Varying a nanobody against the autoproteolytic subunit of DNA polymerase V

The surface covered by this nanobody was a patch of mostly hydrophobic strands, bordered by loops rich in proline and glutamate. It belonged to the autoproteolytic subunit of DNA polymerase V, the error-prone bacterial enzyme that copies past DNA damage. All structures and binding outcomes here were computed, not measured.

Target sequence: MAVGALACARHRLPLAGEAVPAGFPSPAEEYLERPLDLNEYVAPRPEATFFVRVSGDSMIGAGIHHGDLLVVDRSQEPRPGNVVIALVDGEFTVKRLVREGEGLVLAPENEAYAPIALTPETEFSVWGVVRHVVHRV

Starting nanobody, numbered sequentially along the chain: QVQLQESGGGLVQAGGSLRLSCAASGFTVSGKNMGWYRQAPGKEREFVAAIIFLDNTRYADSVKGRFTISRDNAKNTVYLQMNSLKPEDTAVYYCAAKLLIGGRLYTYWGQGTQVTVSS

Predicted structure:
Amino acid sequence: MAVGALACARHRLPLAGEAVPAGFPSPAEEYLERPLDLNEYVAPRPEATFFVRVSGDSMIGAGIHHGDLLVVDRSQEPRPGNVVIALVDGEFTVKRLVREGEGLVLAPENEAYAPIALTPETEFSVWGVVRHVVHRV
Amino acid sequence: QVQLQESGGGLVQAGGSLRLSCAASGFTVSGKNMGWYRQAPGKEREFVAAIIFLDNTRYADSVKGRFTISRDNAKNTVYLQMNSLKPEDTAVYYCAAKLLIGGRLYTYWGQGTQVTVSS
């Protein structure tokens, strides 16, 4: 699994003050908010933040597609509802952590894939919590 | 250096209780996959209990309702409270930690502590 670490340099860039509806763009320059540093926005804990490239399509229901870049926080304890990167039986995977009864499950966001129960028989560890997805259009 | 040291084993009458401790060094137990396994003479090592992130716990069917795994993060120690002990619980009990190091999952074991349950 290839992992990129966050660089510490600051780059504040313009942020439009109004949301732009699809199909009817507005002149965003007239409504500028305070500048945005994307690193600050996506990485409140930059020393624990890593970038991971997505391979596969098990999470398309969560808006995560092959080739997307994930922004991953390795300092955050995973909670139900989080999308996580986990090592399961020797392979890294991206899944949603879900509580089912008294147990925990790694659930795909694609009906073509089966959930993974976190049982004593499953060798697993959570590597990090996915906070953001960067999707190129 | 990862080390696990079990203690609290001994001889106990059926129906009695014991509390095993697993003191860890070289890593913090908080949030980690920690477990207890046991091995009776002539048998394979078998799963007893585990505690993972969010203090979610799992138990073998043979011990559910009788055994409780827990941890004390301040003491860096994992416990196994064993109640209503039976002669078939007699075994060497091992503490285990499953740690992700350099992208690989490794299992570390303690040296074990003997539990003997007399009828």

At the start, the binder's CDR2 loop set Phe53 among target Pro78, Leu97, Leu104, Leu118 and Val126, while CDR3 lay along the target from Glu123 to Trp127. Each design was made from the running best and compared with it.

The first design carried N33H in CDR1, where Asn33 only grazed target Phe124. Within the binder, this change greatly decreased predicted affinity. No reliable pose emerged, perhaps because a ring needed more room than the small amide.

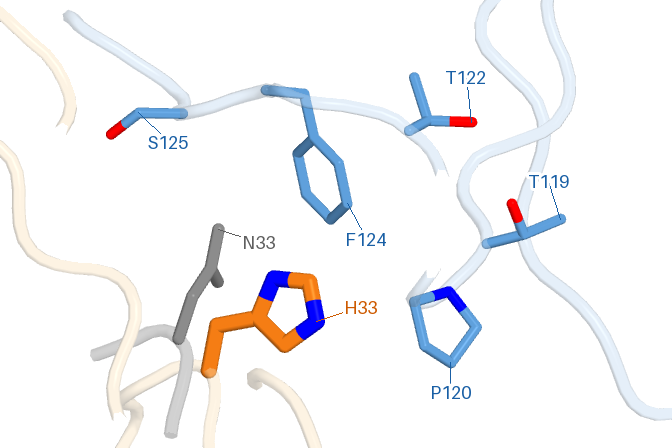
N33H near target Pro120, Phe124 and Ser125, with the old side chain gray, the new one orange and target residues blue. Here and below, any dashes link polar atoms that lie close in one sampled model; the discussion ignores those that don't recur across predictions.

N33F replaced the same lightly touching asparagine with phenylalanine. Applied to this binder, it yielded a much looser predicted binder, again without a dependable pose. A polar ring and a nonpolar ring had fared alike, suggesting a problem of size or shape.

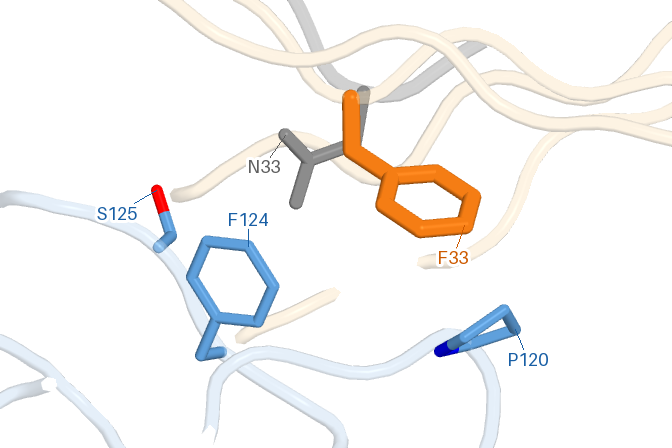
N33F near target Pro120, Phe124 and Ser125.

K98H changed a CDR3 lysine that formed a salt bridge with target Glu123. When introduced, it had essentially no effect on predicted binding and was not kept. The binder adopted a different pose, with His98 against target Leu87, Gly90 and Phe92, so the tie said little about the salt bridge's value in the original pose.

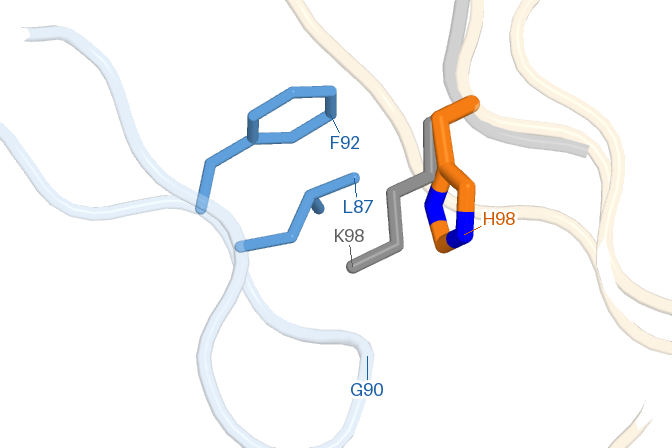
K98H with target Leu87, Gly90 and Phe92, the old binder laid onto the new pose.

R58F altered CDR2, where Arg58 hydrogen-bonded to the backbone of target Leu118 and rested on Pro120. Under R58F, predicted affinity moved sharply upward, and this design became the running best. Phe58 lay against target Leu118, Thr119 and Pro120. Elsewhere, binder Asn56 gained a hydrogen bond to target Arg99, and binder Leu105 lost contact with target Phe124. Aromatic rings stack well on proline, which probably suited this loop better than a flexible, charged chain.

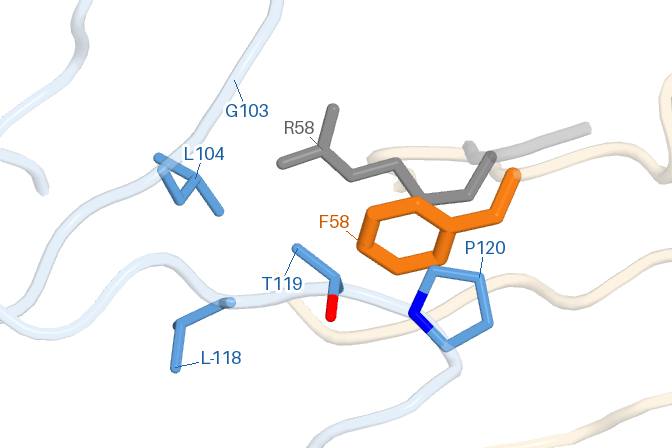
R58F beside target Leu118, Thr119 and Pro120.

With Phe58 in place, K98D reversed the charge of the lysine paired with target Glu123. Predicted binding went far down, and the model could not place the binder with confidence. Repulsion between the aspartate and the target glutamate was a likely cause.

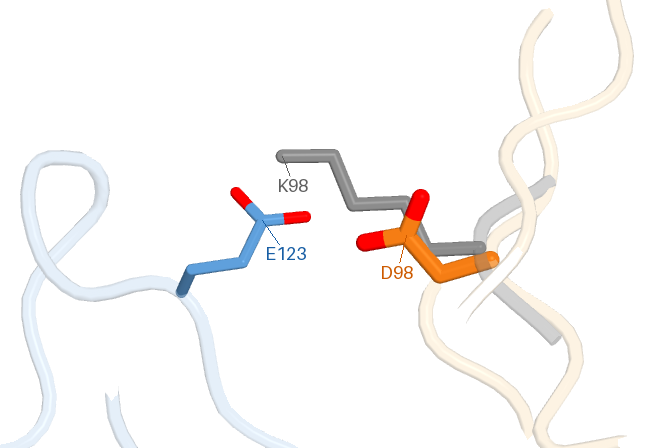
K98D near target Glu123, the variant laid onto the earlier design's pose.

L105R put arginine in place of a CDR3 leucine that leaned on target Glu123. The change greatly decreased computed affinity and left no trustworthy pose. A nearby glutamate evidently did not guarantee a useful salt bridge, and the compact hydrophobic side chain may have mattered more.

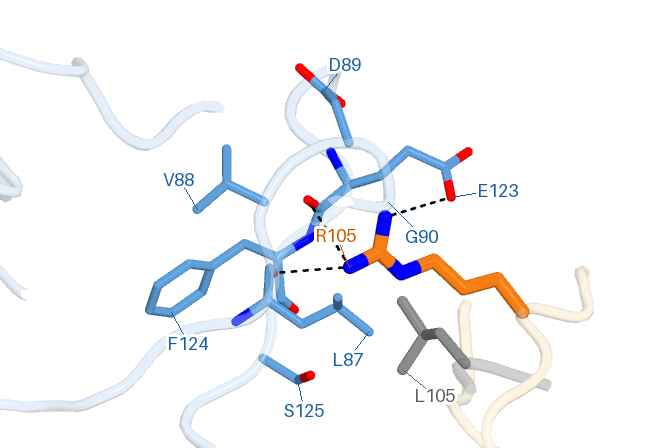
L105R near target Leu87, Glu123 and Phe124.

G103P changed the binder's Gly103, which brushed target Leu87 and Phe92. It yielded a binder predicted to be about equivalent to the running best, and was not carried forward. Proline made the same glancing contacts, suggesting that this part of CDR3 tolerated a stiffer backbone without profiting from it.

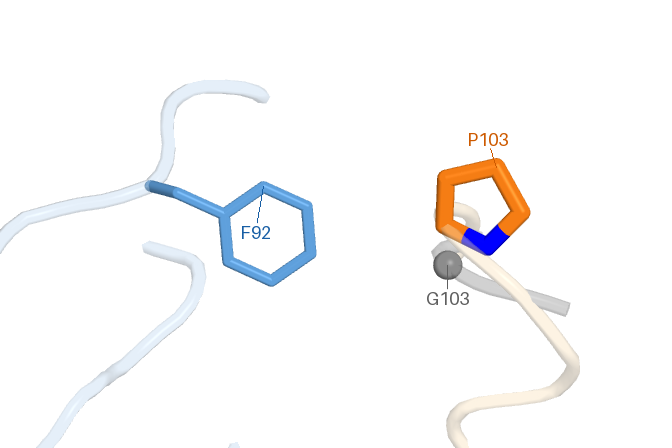
G103P near target Phe92.

L54I exchanged isomers in CDR2, where Leu54 touched target Arg79 and Pro80 and hydrogen-bonded through its backbone to Glu77. The mutation severely impaired modelled binding, and no convincing pose remained. Isoleucine branches closer to the backbone than leucine and might have disturbed the loop, but there were no contacts to explain so large an effect.

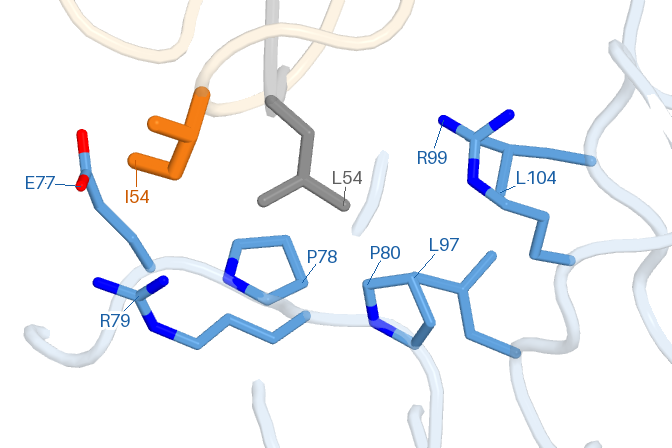
L54I near target Glu77, Arg79 and Pro80.

N56Q lengthened a CDR2 side chain that hydrogen-bonded to target Arg99 and touched Leu104. Under N56Q, predicted affinity hardly moved, and the running best stood. Gln56 kept both contacts and added a hydrogen bond to the backbone of target Glu102. Such a bond can bring little, since it often replaces one to water.

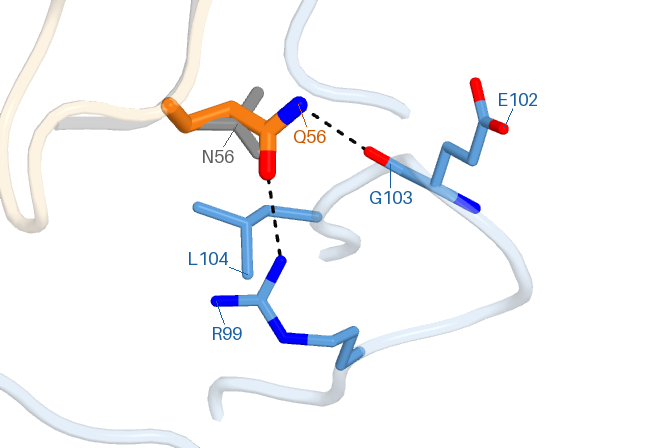
N56Q beside target Arg99, Glu102 and Leu104.

K98L removed the charge from the binder's salt bridge partner for target Glu123. With this mutation, predicted binding went down. Leu98 still touched that glutamate, and binder Leu105 gained contacts with target Leu87 and Phe124, but the added packing apparently did not repay the lost charge pair.

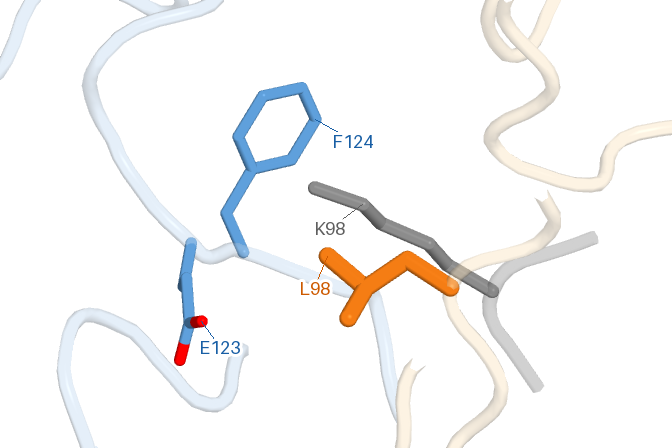
K98L beside target Glu123 and Phe124.

G31L added a side chain in CDR1, where Gly31 scarcely reached target Glu77. The change decreased predicted affinity steeply, with no reliable pose. Leucine may have crowded this polar edge, or the loop may have needed a backbone shape that glycine adopts more easily.

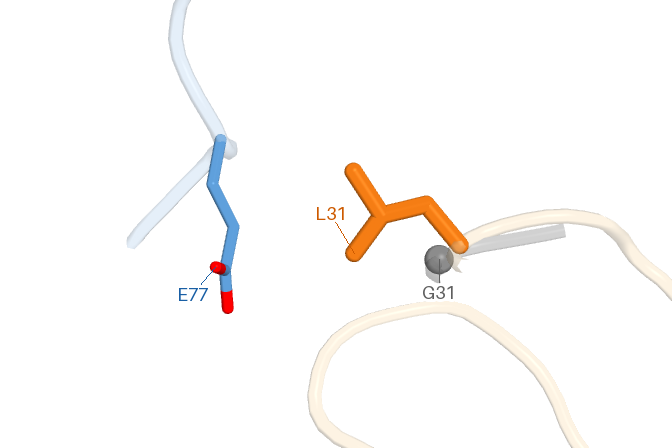
G31L near target Glu77.

N56V returned to the asparagine that contacted target Arg99 and Leu104. It yielded a tighter predicted binder and joined R58F in the running best. Val56 gave up the hydrogen bond but stayed against target Leu104, while binder Leu105 regained target Phe124. Together with the glutamine result, this suggested that nonpolar packing counted for more here than hydrogen bonding.

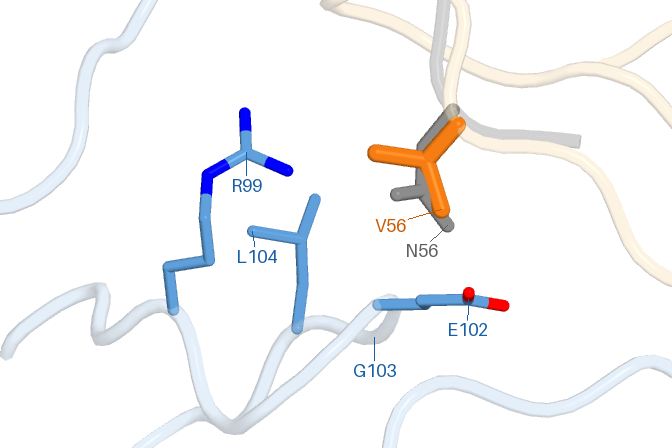
N56V beside target Arg99, Glu102 and Leu104.

L100Q placed an amide in CDR3, where Leu100 lay on target Ser125 and Trp127. When introduced, it impaired predicted binding. Gln100 hydrogen-bonded to the serine but lost the packing, probably a poor trade for a hydrophobic contact with tryptophan.

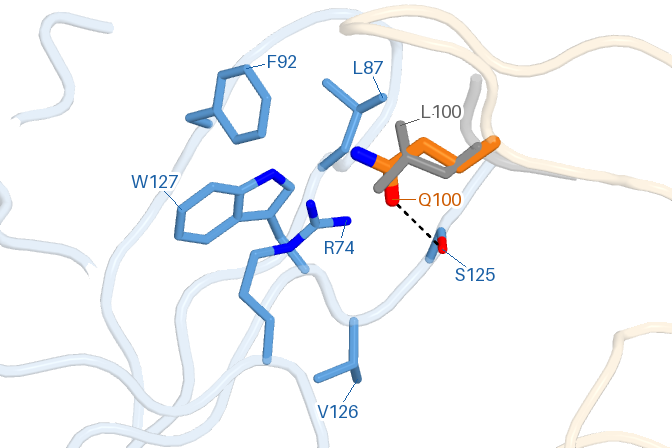
L100Q near target Leu87, Ser125 and Trp127.

L105R was then made in the R58F+N56V background, where binder Leu105 touched both target Glu123 and Phe124. Computed affinity moved far downward. As before, no dependable pose appeared, so the intolerance was not peculiar to one background.

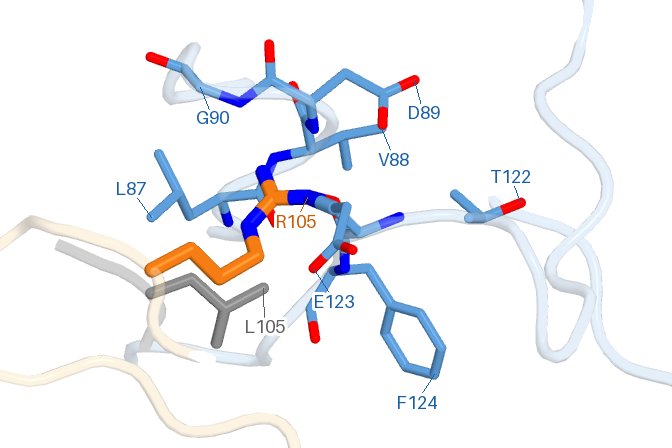
L105R near target Asp89, Glu123 and Phe124.

L105K put lysine at the same contact with target Glu123 and Phe124. Predicted binding went down heavily, and the binder's placement was again uncertain. Both long, positive side chains had now fared badly, consistent with a cost for bringing charge into a spot that leucine filled.

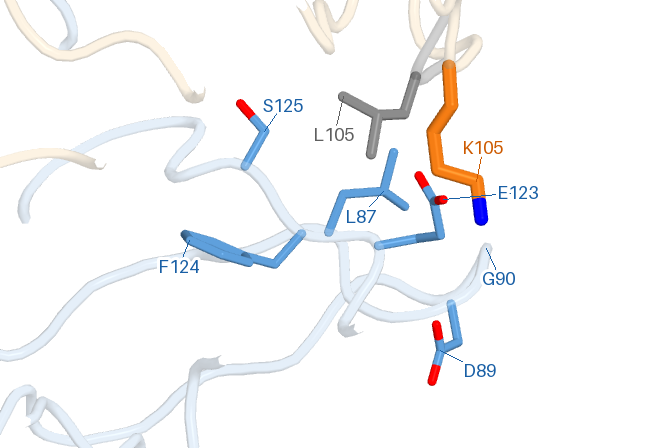
L105K near target Leu87, Glu123 and Phe124.

F53L shrank the CDR2 residue seated among target Pro78, Leu97, Leu104, Leu118 and Val126. The change increased predicted affinity and was carried forward. Leu53 kept the first three contacts and reached target Phe124 in place of the other two. Binder Ala50 now met target Pro120, and binder Ile52 took over the contact with target Leu118 from binder Phe58. The smaller side chain may have let the whole loop settle more snugly.

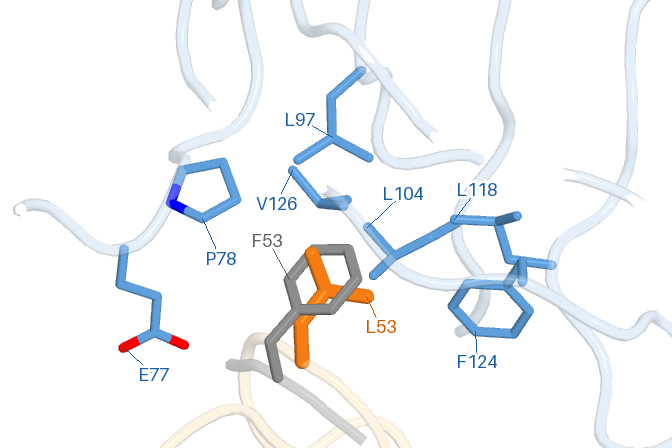
F53L among target Pro78, Leu97, Leu104 and Phe124.

L100Y enlarged the binder's Leu100, which by then touched target Leu87, Ser125 and Trp127. It yielded a looser binder in the prediction. Tyr100 contacted target Leu87, Glu123, Phe124 and Ser125 and hydrogen-bonded to the Glu123 backbone, but left Trp127. Binder Lys98 lost its salt bridge, and binder Asn33 lost the packing and hydrogen bond it had by then formed with target Phe124. The larger ring seemed to make its contacts at its neighbours' expense.

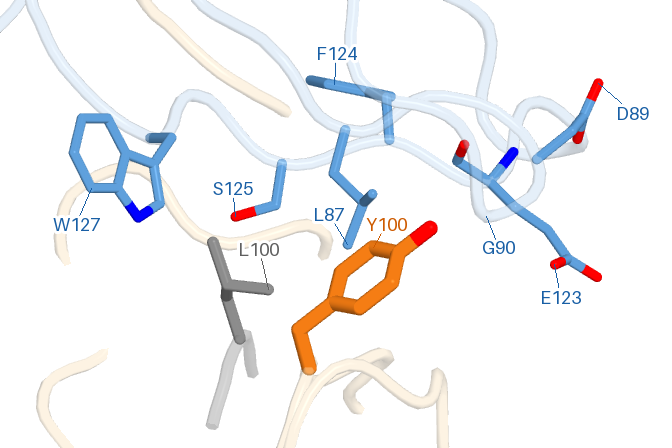
L100Y among target Leu87, Glu123, Phe124, Ser125 and Trp127.

The best design overall was F53L+N56V+R58F, predicted to bind far better than the start and with a confidently modelled interface.

Its sequence: QVQLQESGGGLVQAGGSLRLSCAASGFTVSGKNMGWYRQAPGKEREFVAAIILLDVTFYADSVKGRFTISRDNAKNTVYLQMNSLKPEDTAVYYCAAKLLIGGRLYTYWGQGTQVTVSS

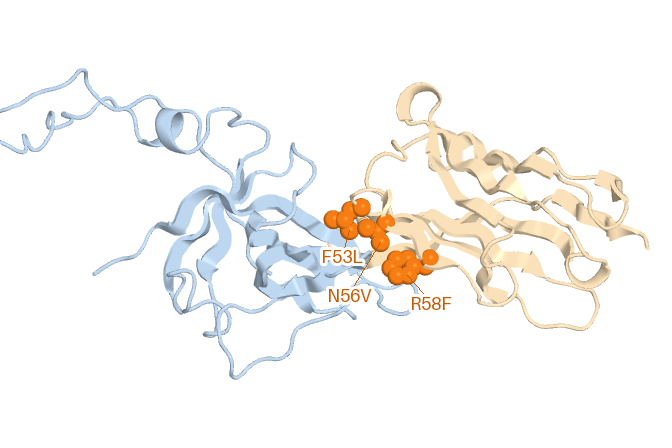
The whole final complex, with the target pale blue, the binder pale orange and the side chains of F53L+N56V+R58F as orange spheres.

The predictions favored a hydrophobic CDR2 in which fit mattered more than bulk. That meant an aromatic ring at binder position 58 against target Pro120, leucine at 53 in the patch around target Leu97 and Phe124, and a small nonpolar residue at 56 against target Leu104. Binder position 54 did much better with leucine than isoleucine. In CDR3, they favored Lys98 paired with target Glu123, Leu100 against target Trp127, and Leu105 over target Glu123 and Phe124. In CDR1, they favored keeping Gly31 and Asn33, the latter hydrogen-bonded to the backbone of target Phe124.

They disfavored bulky residues at binder positions 31 and 33, an acidic residue or leucine at 98, positive charge at 105, and any trade of the tryptophan contact at 100 for a hydrogen bond.